The target was a cupin domain-containing protein from Nocardioides, and the site was a patch of its β-strands and adjoining loops. The binder was a nanobody (VHH).

Target sequence: MSAKEDGRVDLTRVAAELVGDLGNHASGRTARTIVHGSGLRTVVMALDTGRELADHKAPGPAVLQVLRGELELRWEGEVAVLREGELIPIPDAIHAVHAQTRCAFMLSVALPSA

Starting nanobody: QVQLVESGGGLVQAGGSLRLSCAASGFTFRIIKTHWYRQAPGKEREWVAAINSSDGITHYADSVKGRFTISRDNAKNTVYLQMNSLKPEDTAVYYCNVLEARTEYIAREYWGQGTQVTVSA

Modelled complex:
């Protein structure tokens, strides 16, 4: 029951499903787009322990919200240690996400106007 | 600035044990987390283990789980990696990586220079 007919999404359930599916993916990564509107995109991702999303720069203002587990957001020698329920604005810099446990997090990105 | 000294590396036969130390000094703020990484010749640096200073919770890479133990001595500001049942594939330079809190949520990372561990067959 990942999406409701009225557009609601149960993020706790999505996170659990994505973490539970990690063993079926050799990459140790699963993802699901939750919102893809005309100015905002949100994606939930899960990573297996010790896996990372390699160096990446967001296409616009973005936030990362931890739904499950523990992870590190790393950029330019800075590290934010984040646990379930915590949110951080993603820096306007090349960054990486490193999973300290099996984890799930939501990325929300503001998209540029056309 | 934070200074990190790794020690305890050396040559050991397969099945043997070593204990690595990472002593931290020169920090202004508290150390909130310490990692061990390793890099074998011709390979990318690999995460090995972590310990959280506040609650002592530890995490391990699957390749070392059950054989390695990370621990901390608060009085000495030193983190240890006890490596048991060593295998030739554990041969690498081992680095400590220390997170010093800069704000409530942001830390600065610091790396040691590394200590060589060589495991012979």
């Amino acid at each position: 029951m990942s999406a409701k007919e009225d557009g609601r999404v149960d993020l706790t359930r999505v996170a659990a499903e994505l973490v539970g599916d990690l063993g079926n993916h050799a990459s140790g990564r699963t993802a699901r787009t939750i919102v893809h509107g005309s100015g905002l995109r949100t994606v939930v991702m899960a990573l297996d322990t010790g896996r990372e999303l390699a160096d990446h720069k967001a296409p616009g203002p973005a936030v990362l919200q931890v739904l499950r587990g523990e992870l590190e957001l790393r950029w330019e020698g800075e590290v934010a240690v984040l646990r379930e329920g915590e949110l951080i604005p993603i820096p306007d810099a090349i960054h990486a996400v490193h999973a300290q446990t099996r984890c799930a997090f939501m990325l929300s990105v503001a998209l540029p106007s056309a | 600035q934070v200074q990190l000294v790794e020690s305890g590396g050396g040559l050991v036969q397969a099945g043997g044990s070593l204990r690595l130390s990472c002593a931290a000094s020169g920090f202004t703020f508290r150390i909130i987390k310490t990692h061990w990484y390793r890099q074998a010749p011709g390979k990318e640096r690999e995460w090995v283990a972590a310990i959280n200073s506040s609650d002592g919770i530890t995490h391990y890479a699957d390749s070392v789980k059950g054989r390695f133990t990370i621990s901390r001595d608060n009085a000495k500001n030193t983190v240890y990696l006890q490596m048991n049942s060593l295998k030739p594939e554990d041969t690498a330079v081992y680095y400590c990586n220390v997170l010093e809190a800069r704000t409530e949520y942001i830390a600065r990372e610091y790396w040691g220079q590394g200590t060589q561990v060589t495991v012979s067959a």

Every structure and binding outcome described here was computed, and none was measured. Residues are numbered sequentially along each chain, without an antibody numbering scheme.

The target's site was largely acidic, with D48, E52, E70, E72 and E78 alongside a basic R74. It also included the stretch from W75 to V81, as well as T49, G50, H98, Q100 and T101. The starting nanobody met it with all three binding loops (CDR1 to CDR3) and part of its framework.

Round 1 made the replacement E109Y in the binder's CDR3, and the variant outperformed the starting design in silico. The glutamate had formed a salt bridge with target R74. Tyrosine gave that up but kept the backbone hydrogen bond to target G77 and lay against R74, G77, E78 and V79. Binder Y37 moved its hydrogen bond from R74 to target E52, binder N97 gained one to R74, and binder R108 lost one to the backbone of target E76. Removing a negative charge beside an acidic surface may have helped. E109Y was carried forward.

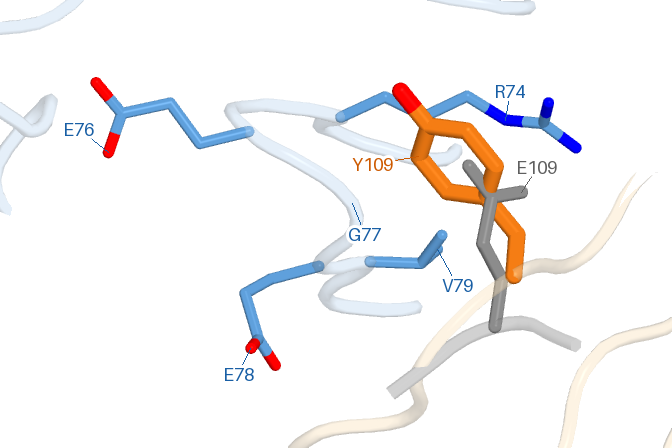
E109Y beside target R74, E76, G77, E78 and V79, with the old side chain in gray, the new one in orange and target residues in blue. Throughout, dashed lines are the polar contacts of just the one model drawn; the description keeps to bonds found in a majority of the models.

Round 2 tried A50P in CDR2, which the calculation strongly disfavored relative to the best design so far. Alanine had only grazed target Q100, and proline made no lasting contact. Binder H59 came away from Q100, and binder Y37 lost its bond to target E52. Proline restricts the backbone and lacks an amide hydrogen, so it may have distorted the strand supporting this face.

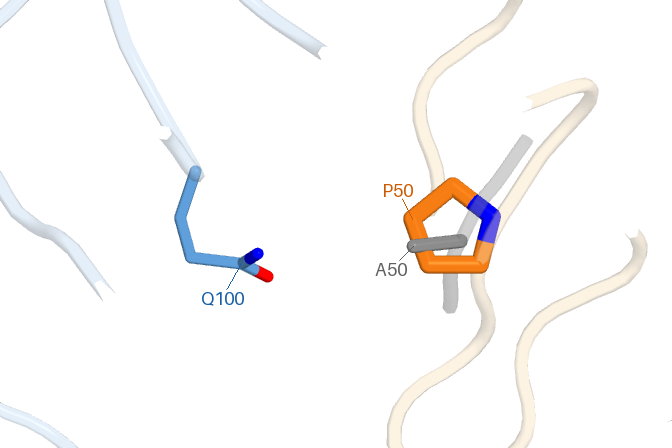
A50P with target Q100.

In round 3, K33S in CDR1 was predicted to bind far more weakly. The lysine had formed salt bridges with target E70 and E72 and a hydrogen bond with Q100. With serine, the nanobody could not be placed reliably. A short, neutral side chain presumably could neither reach nor complement the two carboxylates.

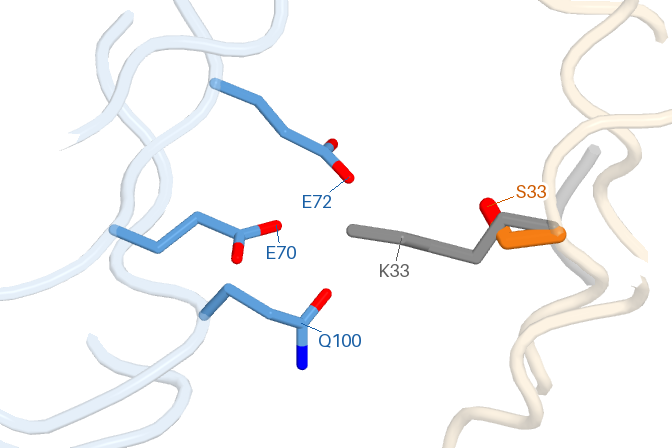
K33S laid onto the earlier design's pose, with target E70, E72 and Q100.

The replacement in round 4, N97D in CDR3, underperformed by a wide margin in silico. Its hydrogen bond to target R74 became a salt bridge, but binder Y37 lost its bond to target E52 and binder H59 no longer rested on target Q100. One new ion pair may not have repaid the cost of enclosing a carboxylate near so many target glutamates.

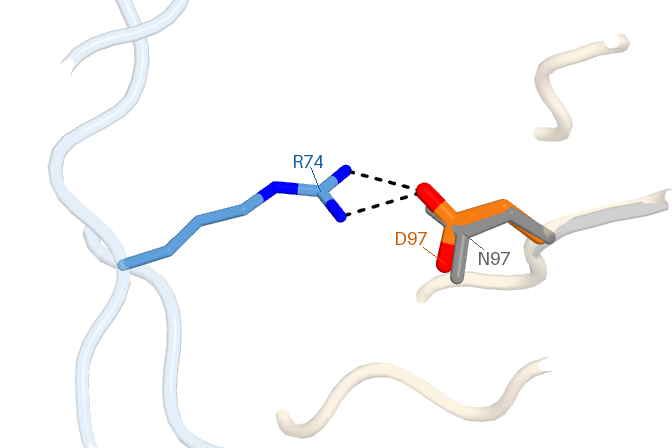
N97D with target R74.

Round 5 introduced R108Q in CDR3, and predicted binding was much weaker. Arginine had paired with target E78, whereas the glutamine variant had no dependable binding mode. Glutamine is long and polar but neutral, which suggested that the charge mattered in this design.

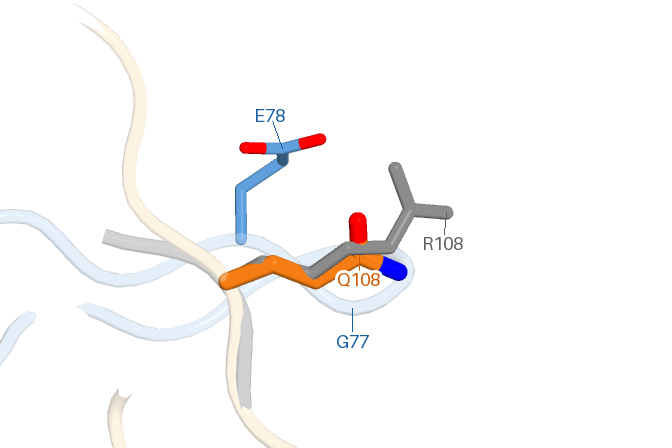
R108Q superimposed on the earlier design's pose, with target G77 and E78.

Round 6 combined A107L and R108S, a pair heavily disfavored by the calculation. Binder A107 had shared a backbone hydrogen bond with target V79, next to the bridge from R108 to target E78. No trustworthy complex emerged for the variant. Losing the arginine was a plausible cause given round 5, although this round could not separate the two replacements.

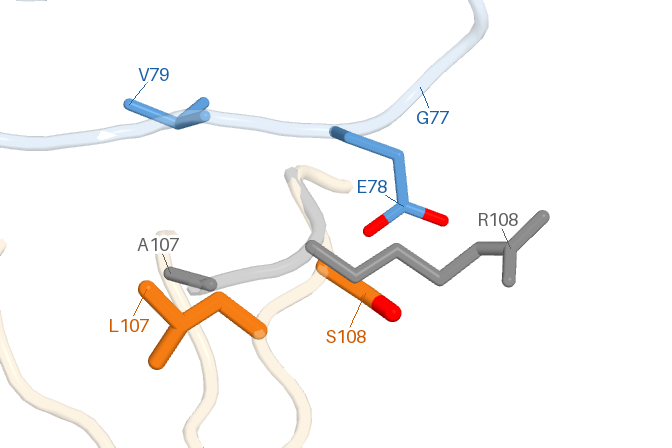
A107L and R108S laid onto the earlier design's pose, with target G77, E78 and V79.

With A50G in round 7, the nanobody greatly underperformed the best design so far in silico. The light touch on target Q100 disappeared, as did the contacts of binder H35, Y37 and H59 with target R74, E52 and Q100, respectively. Since glycine and proline both disturbed neighboring contacts, alanine probably served to hold the binder's own surface in shape.

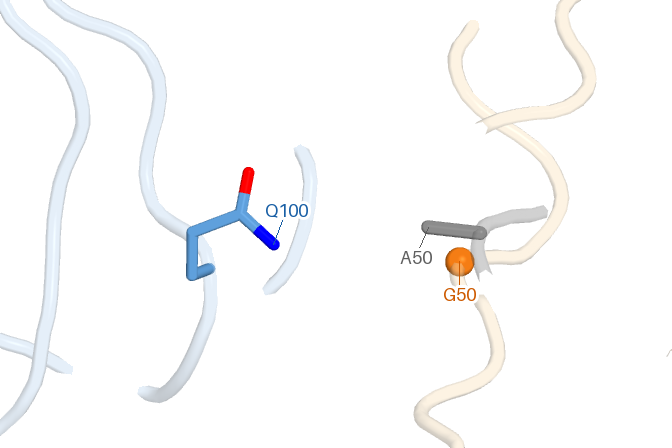
A50G with target Q100.

Round 8 tested H35T in CDR1, which was predicted to bind much more weakly. Histidine had hydrogen-bonded to both E72 and R74 of the target, and the threonine variant's placement was uncertain. An imidazole ring can both donate and accept hydrogen bonds, and threonine was probably too short to stand in for it.

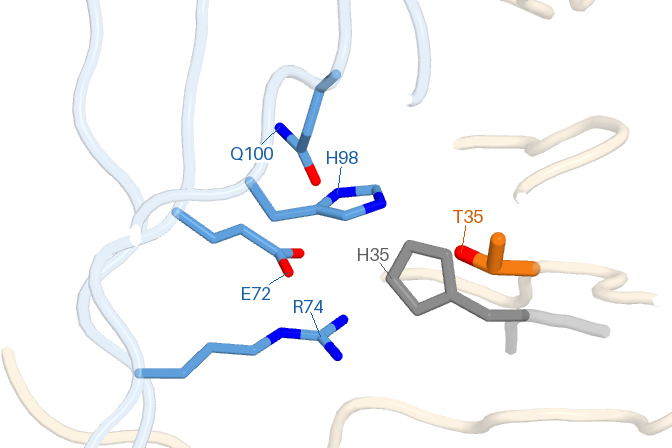
H35T with target E72, R74, H98 and Q100.

In round 9, L99K in CDR3 was sharply disfavored by the calculation. Leucine had made a hydrophobic contact with target V79, and the lysine variant yielded no convincing complex. Despite the site's overall acidity, a positive charge may have been poorly suited to a spot near target V79 and R74.

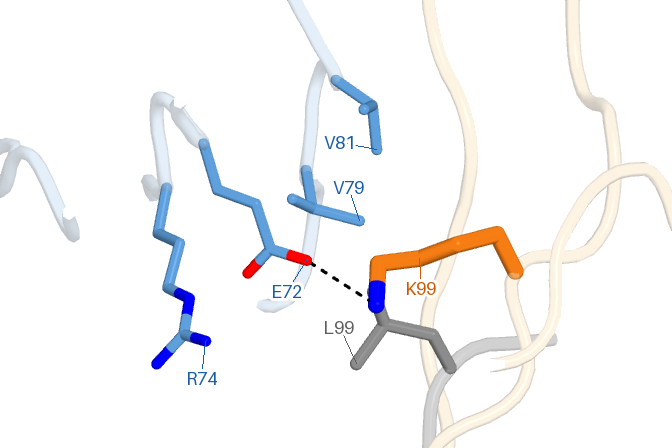
L99K with target E72, R74, V79 and V81.

Round 10 paired K33E with I106V, and the variant underperformed severely in silico. K33 had engaged target E70, E72 and Q100, while I106 in CDR3 had nestled against target W75, E78 and A80. No reliable pose was found. Repulsion between the new glutamate and the acidic pair was a likely contributor, but the effect of the smaller valine was not isolated.

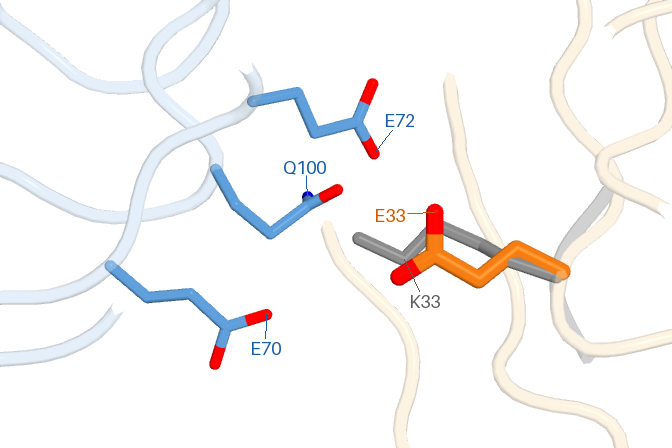
K33E superimposed on the earlier design's pose, with target E70, E72 and Q100.

Round 11 brought N97S and Y109H together, leaving predicted binding about unchanged. Serine lost the hydrogen bond to target R74. Histidine kept the backbone bond to target G77 and the packing against V79, though it covered less than tyrosine had. Target R74 also exchanged its bond with binder H35 for one with Y37, which may have offset some losses. The best design so far still carried only E109Y.

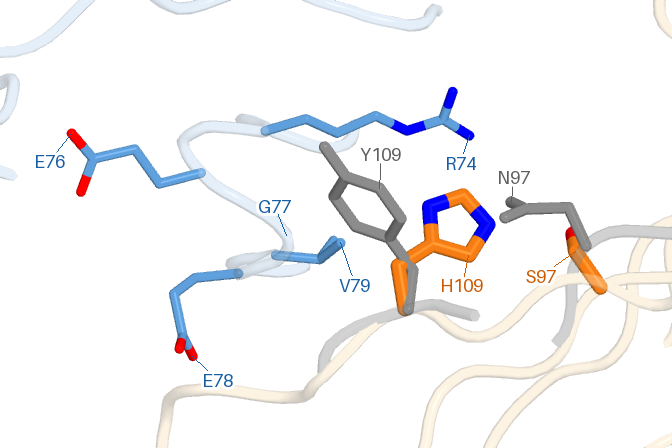
Y109H and N97S with target R74, E76, G77, E78 and V79.

Round 12 made the replacement Y109S, which was predicted to bind more tightly. Serine shed the ring's packing and retained just the backbone bond to target G77. Target R74 lost its bonds to binder H35 and N97 and regained the one to Y37. The aromatic contacts were evidently dispensable, and a small, neutral residue may have let R74 settle more favorably. This became the best design so far.

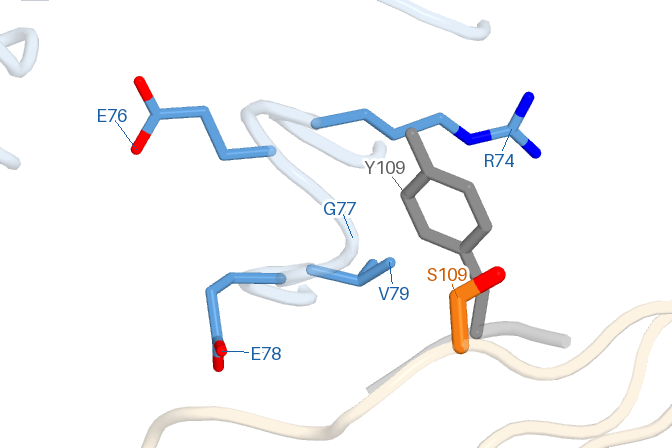
Y109S with target R74, E76, G77, E78 and V79.

In round 13, Y105L in CDR3 performed on a par with that design in silico and was not kept. Both side chains merely brushed target V79, A80 and V81, consistent with a position at the edge of the interface.

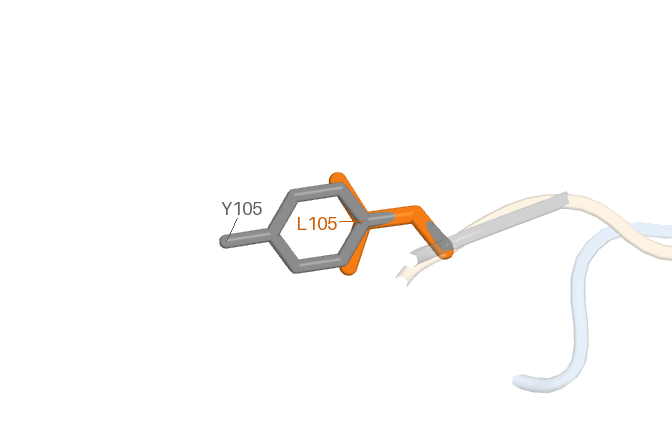
Y105L, with no target residue close enough to be drawn.

Round 14 examined S109H, and the calculation strongly disfavored it. Serine had held the backbone bond to target G77, while the histidine variant could not be positioned with confidence. Bulk alone was an inadequate explanation, since tyrosine had been accommodated, as had histidine alongside N97S. The contacts did not account for so large a drop.

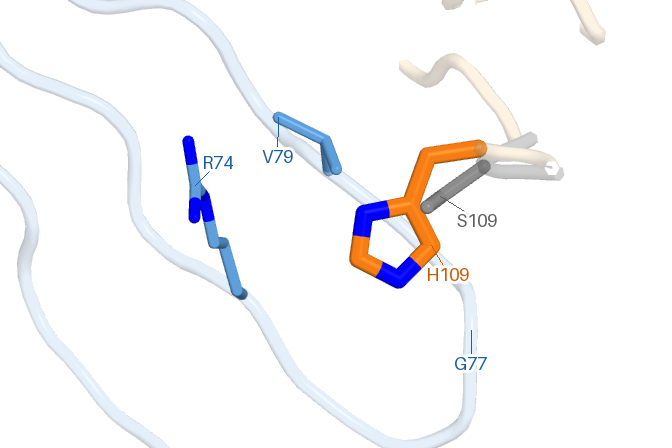
S109H with target R74, G77 and V79.

Round 15 applied K33S to the design containing S109, and it was predicted to bind far more weakly. This time a pose was available: serine scarcely reached target E72, and both salt bridges and the bond to target Q100 were gone. Target R74 also switched from binder Y37 to N97. Similar outcomes on two backgrounds supported a need for lysine's reach and charge.

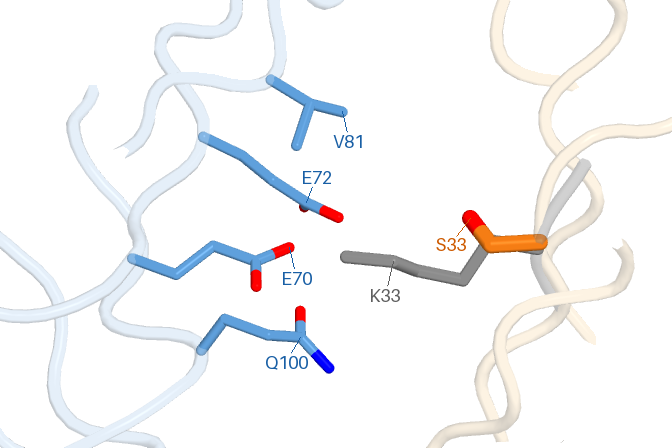
K33S with target E70, E72, V81 and Q100.

A107T, the replacement in round 16, underperformed greatly in silico. Threonine preserved the backbone bond to target V79 and added side-chain contact with it, but neighboring binder I106 lost its packing against target A80. A polar group branching close to the backbone may have shifted the loop, though the contact changes were small for such a loss.

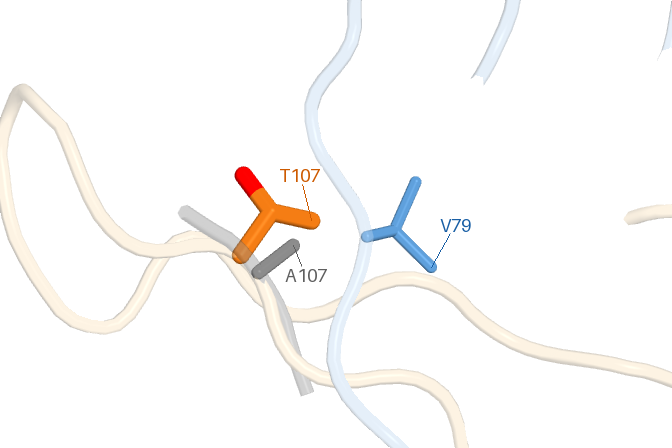
A107T with target V79.

Round 17 tried L99Y, which the calculation neither favored nor disfavored. Tyrosine maintained contact with target V79, leaned on E72, and hydrogen-bonded to E72 and R74. Binder K33 gained packing against target Q100, while binder Y37 lost its bond to target E52. Unlike lysine, an uncharged ring seemed able to fill leucine's role, but the extra bonds brought no net gain. L99 stayed.

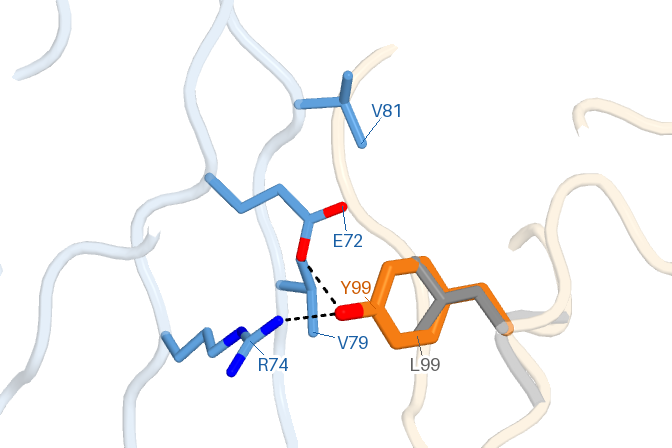
L99Y with target E72, R74, V79 and V81.

In round 18, A107L alone was predicted to bind about as tightly as the best design so far. Leucine kept the backbone bond and packed against target V79 with no losses elsewhere. This suggested that threonine's difficulty lay in shape or polarity rather than size. It also pointed toward R108S as the liability in round 6, although the background differed. Alanine was retained.

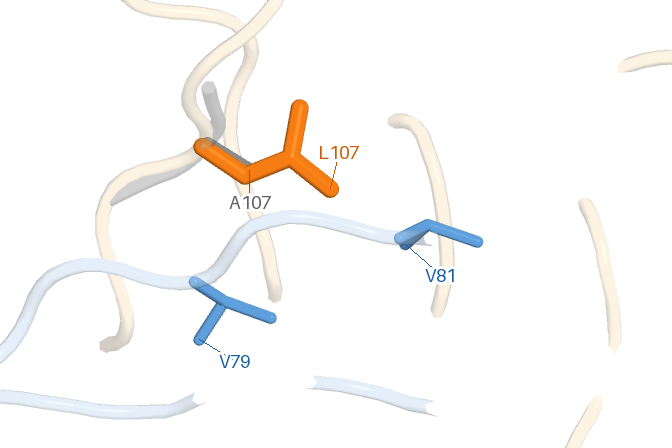
A107L with target V79 and V81.

Round 19 combined F29R in CDR1 with H59W in CDR2, and the pair outperformed the best design so far in silico. Position 29 had no persistent target contact before or after. Tryptophan rested against target Q100, as histidine had. Its broader ring may have covered the glutamine better, or the arginine may have complemented the acidic target from a distance. Neither replacement was tested alone, and both were kept.

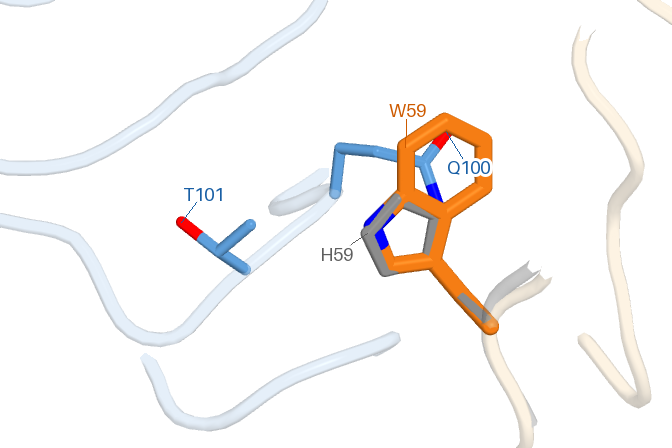
H59W with target Q100 and T101.

The best design overall carried F29R, H59W and E109S relative to the start. It was predicted to bind far more tightly than the starting nanobody, with a confidently modelled interface.

Final sequence: QVQLVESGGGLVQAGGSLRLSCAASGFTRRIIKTHWYRQAPGKEREWVAAINSSDGITWYADSVKGRFTISRDNAKNTVYLQMNSLKPEDTAVYYCNVLEARTEYIARSYWGQGTQVTVSA

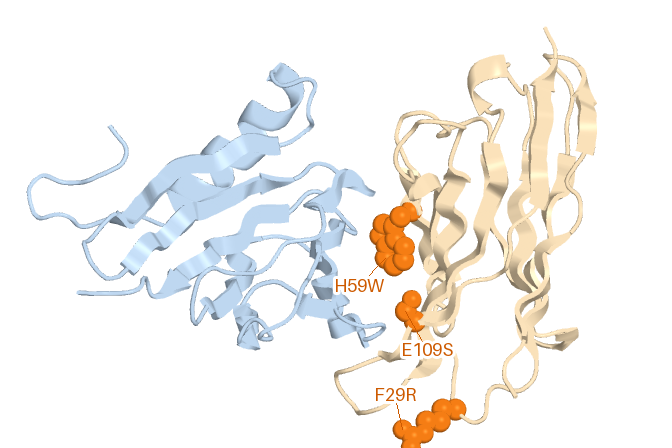
The whole final complex, with the target in pale blue, the binder in pale orange and the side chains that differ from the start as orange spheres.

Taken together, the predictions favored a binder with positive charge placed directly against the target's carboxylates. The clearest case was the long K33 side chain at target E70 and E72. Target E78 was paired with a CDR3 arginine, R108 in earlier designs and R102 in the final model. Binder H35 and Y37 supplied hydrogen bonds to the target's E52, E72 and R74 cluster. Aromatic W47 covered target T49, G50 and H98, aromatic W59 covered Q100, and alanine was preferred at binder position 50.

Along the target's W75 to A80 stretch, the calculations favored a large uncharged residue at binder position 99, with I106 packing nearby. Backbone hydrogen bonds came from position 107, where alanine or leucine served, and 109, where small, neutral serine did best. The predictions argued against shortening K33 or H35, neutralizing R108, or introducing aspartate at 97, lysine at 99, threonine at 107, or proline or glycine at 50. Histidine at 109 was also disfavored when N97 was present.